# A minibinder for the strand edge of a fungal DRBM domain

A tryptophan sits on an exposed strand of the target, a DRBM domain-containing protein from Gelatoporiaceae. Around it, the site offers backbone groups for strand pairing, a patch of leucines, and both acidic and basic side chains. The starting design was an 89-residue minibinder laid along this strand. Every structure and outcome here was computed rather than measured, so even a believable effect on binding remains a prediction.

Target sequence: MSTDDGVVALNNLLQQRNELHLLVWEDKPSGPRHDTIWTSRCRLQGEVIGEGQGGQKQKARNMAAKEAVKALTNLENH

Starting binder sequence: NPNARLFRFELDLTAEYPDGELEDFTVSFPVPVPRGGPSREQILEAARSAMASAASELEDREKAQALRAAIPEQAERIADEIQRILAAQ

Backbone model:
Amino acid sequence: MSTDDGVVALNNLLQQRNELHLLVWEDKPSGPRHDTIWTSRCRLQGEVIGEGQGGQKQKARNMAAKEAVKALTNLENH
Amino acid sequence: NPNARLFRFELDLTAEYPDGELEDFTVSFPVPVPRGGPSREQILEAARSAMASAASELEDREKAQALRAAIPEQAERIADEIQRILAAQ
């Protein structure tokens, strides 16, 4: 199992919390077609819990998911 | 929910803003479908409801409208794919 895949980690965490059915992704390309930058947001019940960027959609999602996992893990500890 | 199976779909859409500017975006959302041999109508309603729910979560009005406008055609396509997946089991 790859520890570098933030989306997998987010899916697993949300599955443990019974919240995977609340996850929505929103992705937006920007910039010229030959140099596109993707911005991805993951939402839990409408709330943005992570945002990331990358030259590919999957990279942007992985970065957003890593942010989301960190945020959710901090909330669970408090 | 043990009585629902979770599918996930992704749509590529374009929002149109009042100044005429167009913005492409992708939305990925869950589609929970009842277990136990759901009818096509149940699958269609699940797809429509999932798309409407995802649209309500988008803060951007033009993006939400683009997703809602896609429901009639895309819910049929989602239902087709879910039926195909279930039939292969």

In the starting model, the binder's second strand paired with the target's, Ser28 bonding backbone to backbone with target Trp25, and Thr26 with target Asp27. The binder's first strand reached target Leu20, His21 and Leu23 at one end and target Lys57 and Arg61 at the other. The end of its first helix met target Arg43, Gln45 and Gly46. Each trial made replacements in the baseline, the best design up to that point, and was compared with it.

## Trial 1: Ser28Leu

With Ser28Leu, the modelled interface deteriorated sharply. Binder Ser28 had rested against target Trp25 while pairing with its backbone, but the leucine variant could not be placed reliably on the target. Leucine beside tryptophan is often a favorable match, so the likely difficulty was space: a branched side chain may not fit where the strands draw together. Serine stayed.

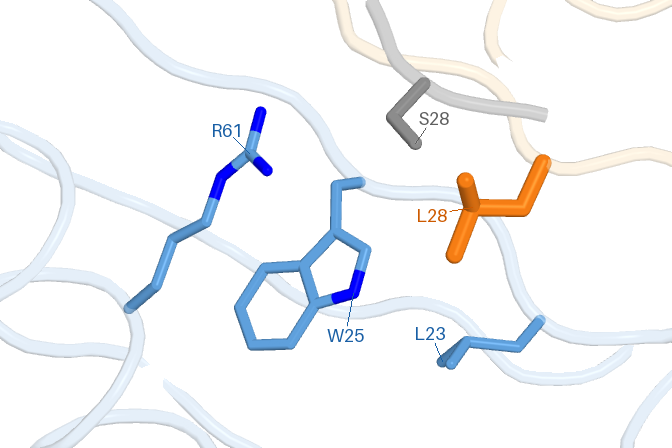
Ser28Leu, laid onto the earlier design's pose near target Leu23, Trp25 and Arg61, with the old side chain in gray, the new one in orange and the target's residues in blue. Each close-up shows one of several predicted models, with close polar atoms joined by dashes; the discussion ignores those that don't recur across predictions.

## Trial 2: Leu6Pro/Glu57Asp

The pair Leu6Pro/Glu57Asp brought a large deterioration in the modelled interface, leaving no dependable binding arrangement. Binder Leu6, on the first strand, had leaned on target Leu20 and His21. Binder Glu57, at the end of the first helix, had hydrogen-bonded to target Arg43 and Gly46 and touched Gln45. Proline lacks an amide hydrogen and can distort a strand, which made it a plausible cause, although this trial could not separate the two replacements. Neither was kept.

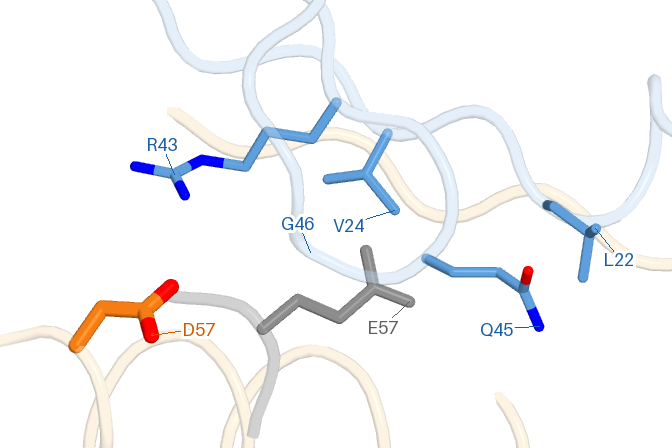
Glu57Asp, laid onto the earlier design's pose, with target Leu22, Val24, Arg43, Gln45 and Gly46.

## Trial 3: Arg8Lys/Asp12Leu

The modelled interface deteriorated severely under Arg8Lys/Asp12Leu. Both positions lie on the binder's first strand, where Arg8 had lain against target Leu23 and hydrogen-bonded to its backbone, and Asp12 had only grazed target Lys57. Lysine kept the positive charge without arginine's flat guanidinium group, while leucine removed a negative charge near a basic patch. The variant's placement was too uncertain to show which mattered, and the baseline stood.

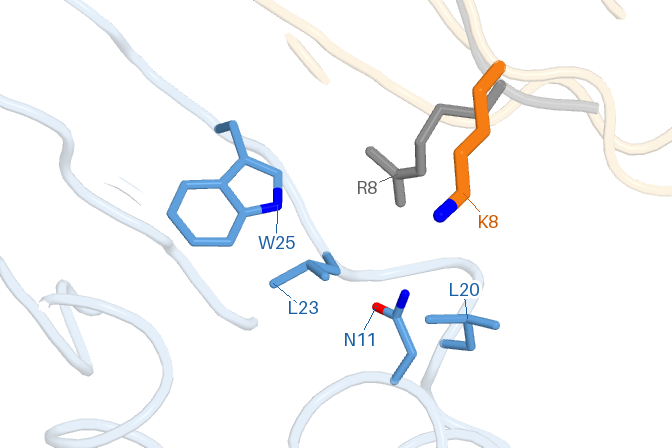
Arg8Lys, with target Asn11, Leu20, Leu23 and Trp25.

## Trial 4: Glu23Leu

Glu23Leu alone made the modelled interface deteriorate greatly. Binder Glu23, early in the second strand, had formed a salt bridge with target Lys28. Leucine offers nothing to a lysine's charged tip, and the variant had no trustworthy position on the target. The ion pair may have helped secure this end of the paired strands, so glutamate was retained.

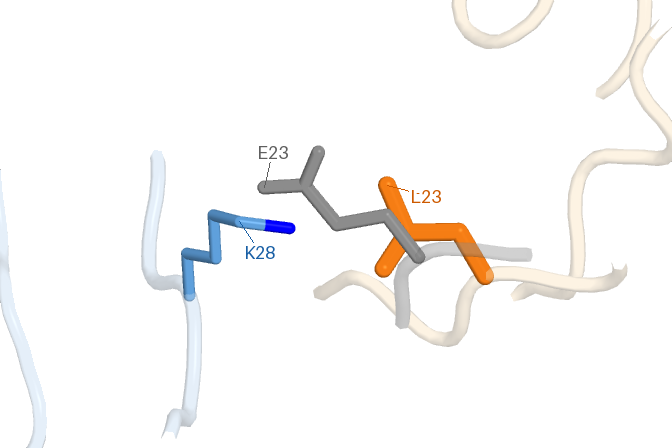
Glu23Leu, with target Lys28.

## Trial 5: Arg8Glu

After Arg8Glu, the modelled interface deteriorated heavily, and the binder's placement became uncertain. Binder Arg8 had donated a hydrogen bond to the backbone of target Leu23 and rested against that residue. Glutamate cannot act as that donor, and it may have been unwelcome as a negative charge beside a backbone carbonyl and leucine side chains. That would argue against an acid here without proving that arginine was required. The replacement was dropped.

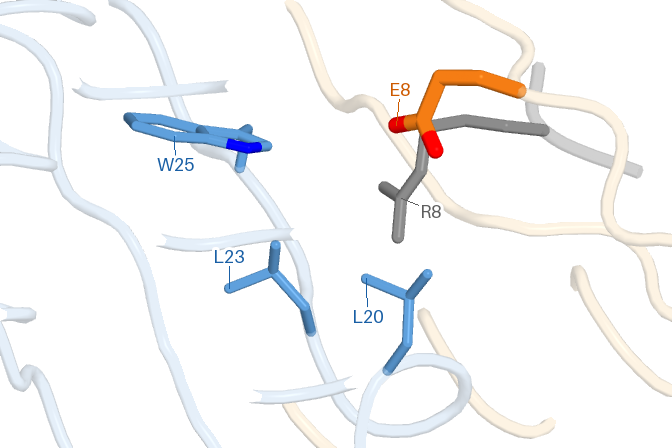
Arg8Glu, with target Leu20, Leu23 and Trp25.

## Trial 6: Glu57Leu

The modelled interface deteriorated with Glu57Leu. Binder Glu57 had made a backbone hydrogen bond to target Arg43, touched target Gln45 and Gly46, and bonded to the Gly46 backbone. Leucine kept only the contact with Gly46, and a new contact between binder Glu59 and target Arg43 did not make up the difference. A nonpolar side chain seemed to seat the helix end less well against this polar corner, and it was not carried forward.

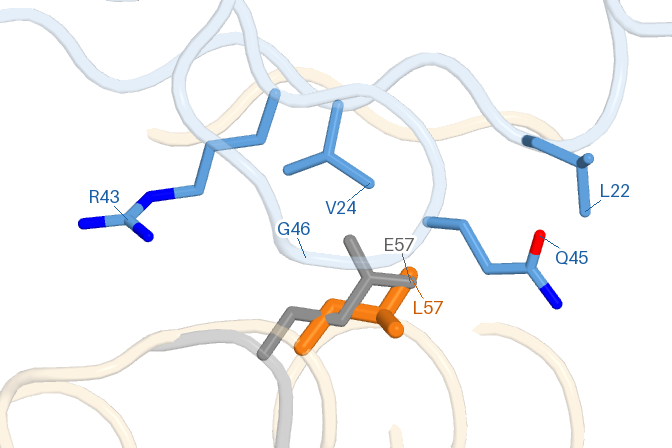
Glu57Leu, with target Leu22, Val24, Arg43, Gln45 and Gly46.

## Trial 7: Thr26Val

Thr26Val improved the modelled interface. Like the threonine, binder Val26 paired with the backbone of target Asp27 and lay against that residue, but it also reached target Trp38. The two side chains have nearly the same shape, and both suit a strand. Exchanging a hydroxyl for a methyl group probably gave the indole ring a better nonpolar neighbor without disturbing the pairing. This variant became the baseline.

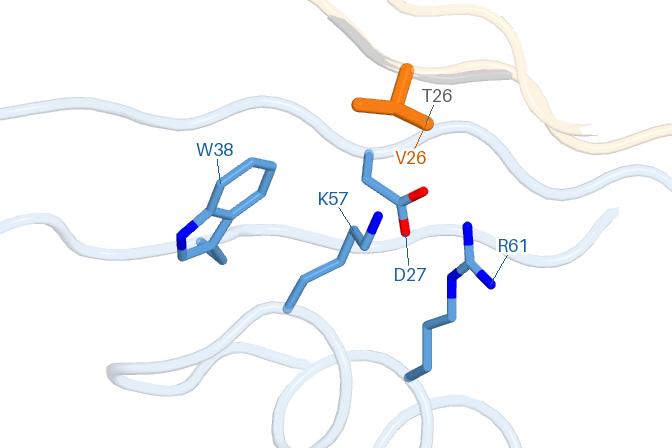
Thr26Val, with target Asp27, Trp38, Lys57 and Arg61.

## Trial 8: Arg8Trp/Val26Thr

Under Arg8Trp/Val26Thr, the modelled interface deteriorated markedly. Binder Trp8 touched target Leu20 as well as Leu23 but lost the hydrogen bond to the Leu23 backbone. Binder Thr26 kept its pairing with target Asp27 and gave up target Trp38. Elsewhere, binder Ala54 gained a contact with target Val24. The return to threonine undid a known gain and probably explained part of the loss, while the tryptophan's share was not isolated. The baseline kept Arg8 and Val26.

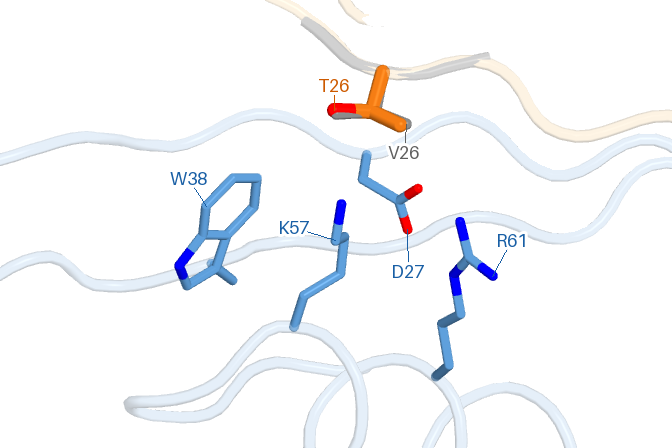
Val26Thr, with target Asp27, Trp38, Lys57 and Arg61.

## Trial 9: Leu6Ile/Phe29Val

A steep deterioration of the modelled interface followed Leu6Ile/Phe29Val, and no reliable complex emerged. Binder Leu6 had sat against target Leu20 and His21, whereas binder Phe29, on the second strand, had only brushed target Leu23 and Val24. Isoleucine branches closer to the backbone and may have fitted the patch poorly. Alternatively, losing the phenyl ring may have loosened the binder's own packing. Both replacements were discarded with the question unresolved.

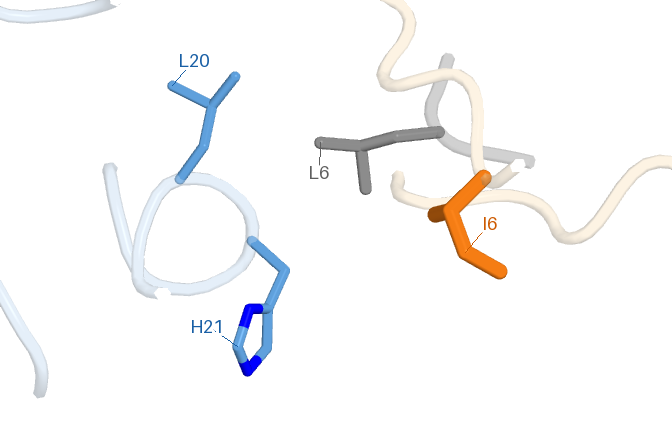
Leu6Ile, laid onto the earlier design's pose, with target Leu20 and His21.

## Trial 10: Pro30Ala

Pro30Ala caused the modelled interface to deteriorate badly. Binder Ala30 still touched target His21, as the proline had, and the only contact lost was the packing of binder Arg8 against target Leu23. So small a change in contacts did not explain the result. Proline's rigid ring may have held the end of the second strand in a useful shape, and it remained in the baseline.

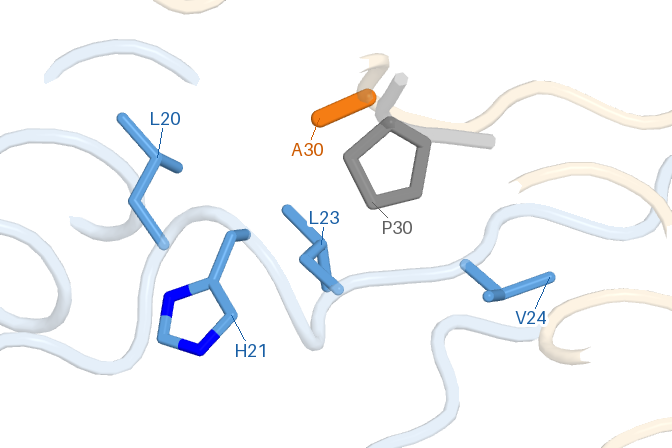
Pro30Ala, with target Leu20, His21, Leu23 and Val24.

## Trial 11: Glu57Asp/Glu59Ser

The modelled interface improved with Glu57Asp/Glu59Ser. Binder Asp57 kept the backbone hydrogen bond to target Arg43 and the contacts with target Gln45 and Gly46, but lost the bond to the Gly46 backbone. In the following loop, binder Ser59 formed a hydrogen bond with target Arg43 where Glu59 had made a salt bridge.

These contacts did not account for the gain, though shorter polar side chains may have settled into the corner more easily. Neither replacement could take the credit alone, and both entered the baseline. That Asp57 was acceptable here also pointed toward Leu6Pro as the trouble in trial 2.

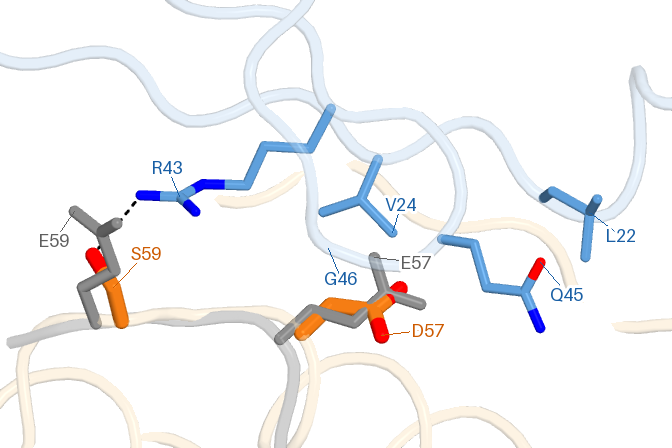
Glu57Asp/Glu59Ser, with target Leu22, Val24, Arg43, Gln45 and Gly46.

## Trial 12: Glu10Asp/Glu16Arg

Glu10Asp/Glu16Arg left the modelled interface essentially unchanged. On the binder's first strand, Asp10 preserved the salt bridges that Glu10 had made with target Lys57 and Arg61. Binder position 16 had no lasting contact with the target as either glutamate or arginine, which probably explained why reversing its charge showed no evident effect. The pair was not adopted.

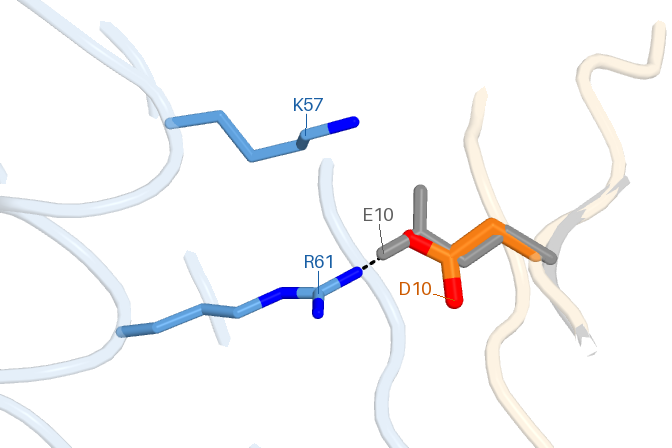
Glu10Asp, with target Lys57 and Arg61.

## Trial 13: Glu10Asp

With Glu10Asp by itself, the modelled interface again held level. Binder Asp10 still bridged target Lys57 and Arg61, whose long, flexible side chains could presumably accommodate an acid one carbon shorter. The result also suggested that the two replacements in trial 12 had not been masking each other. Glu10 stayed.

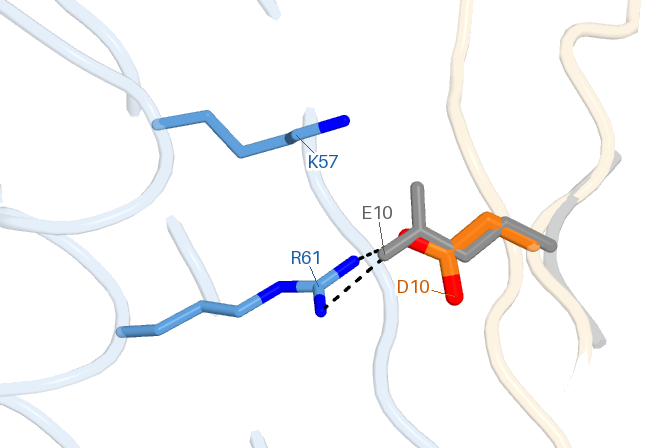
Glu10Asp as a single replacement, with target Lys57 and Arg61.

## Trial 14: Ser28Gly

Ser28Gly made no appreciable difference to the modelled interface. Binder Gly28 no longer rested against target Trp25 but preserved the backbone pairing with it. Together with the leucine result, this suggested that the position contributed mainly through its backbone and had little room for a side chain. The baseline retained serine.

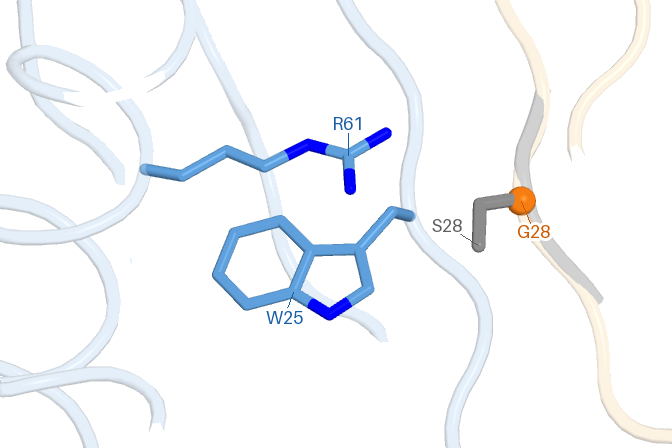
Ser28Gly, with target Trp25 and Arg61.

## Trial 15: Ser49Arg

The modelled interface stayed much the same after Ser49Arg. This position on the binder's first helix made no persistent contact with the target before or after, so the added length and charge apparently found neither a partner nor an obstacle. The replacement was not kept.

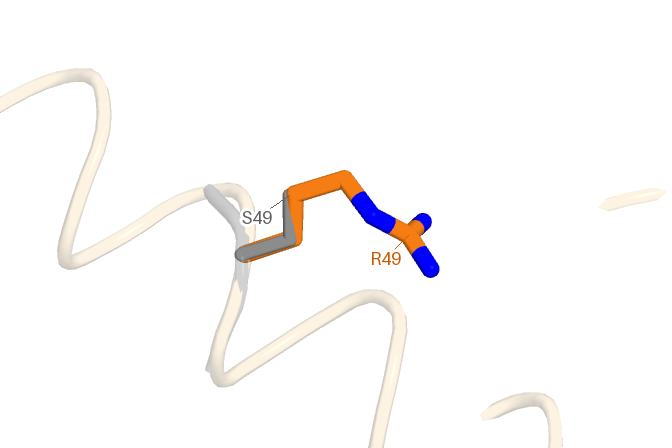
Ser49Arg, with no target residue close enough to be drawn.

## Trial 16: Ser28Lys

Ser28Lys led to a large deterioration in the modelled interface. Where binder Ser28 had paired closely with target Trp25, the lysine variant found no dependable arrangement. Its positive charge may have been unfavorable near target Arg61, but uncharged leucine had also fared poorly and glycine had been tolerated. Crowding was therefore the simplest inference covering all three, and the baseline was unaltered.

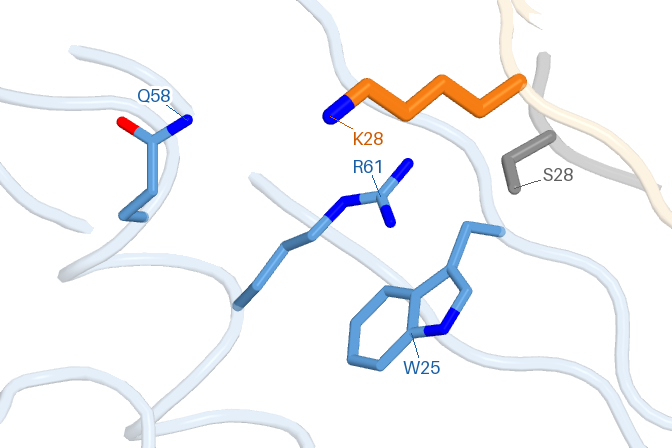
Ser28Lys, with target Trp25, Gln58 and Arg61.

## Trial 17: Arg8Pro/Lys63Leu

With Arg8Pro/Lys63Leu, the modelled interface remained about even. Binder Pro8 made no sustained target contact, giving up both interactions with target Leu23. On the binder's second helix, Leu63 lay against target Glu26 in place of the lysine's salt bridge. Two contacts appeared elsewhere: binder Phe25 touched target Lys28, and binder Ser28 hydrogen-bonded to target Arg61.

These gains may have offset the losses, though the separate effects were unknown. In this combination, at least, neither Arg8 nor the Lys63 salt bridge was indispensable. The pair was not taken forward.

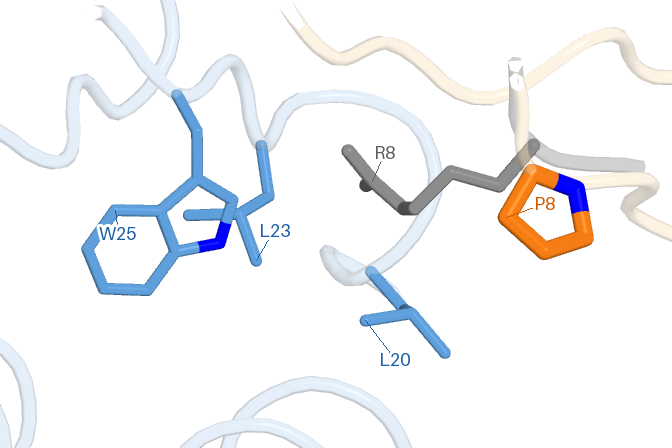
Arg8Pro, with target Leu20, Leu23 and Trp25.

## The resulting design

The best design overall came from trial 11 and carried Thr26Val/Glu57Asp/Glu59Ser. Its modelled interface improved on that of the starting design and was predicted with confidence.

Final binder sequence: NPNARLFRFELDLTAEYPDGELEDFVVSFPVPVPRGGPSREQILEAARSAMASAASDLSDREKAQALRAAIPEQAERIADEIQRILAAQ

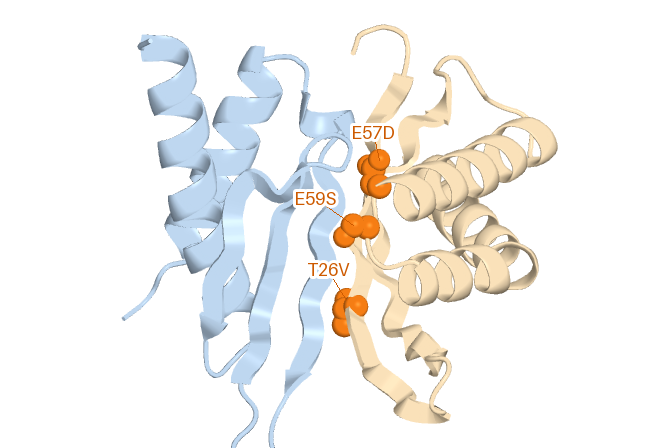
The whole final complex, with the target in pale blue, the binder in pale orange and the side chains that differ from the start as orange spheres.

## What this target wants from a binder

The predictions favor a binder strand that pairs with the backbone of target Trp25 and Asp27. Binder position 28, opposite Trp25, did best when small, as serine or glycine. At binder position 26, valine was preferred to threonine, probably for its nonpolar contact with target Trp38.

Around that pairing, the models favor acids facing the target's basic residues: binder Glu23 for target Lys28, and either glutamate or aspartate at binder position 10 for target Lys57 and Arg61. At the corner formed by target Arg43, Gln45 and Gly46, they favor the short polar combination of binder Asp57 and Ser59.

Near target Leu20, His21 and Leu23, the predictions support keeping binder Pro30 and, less firmly, Leu6 and Phe29, which were changed only in pairs. Arginine is the safest choice at binder position 8, although proline was tolerated alongside Leu63. Binder positions 16 and 49 lay outside the interface and offered no gain.

The choices to avoid, as modelled, are bulky side chains at binder position 28, leucine in place of the acids at 23 and 57, glutamate at 8 and alanine at 30.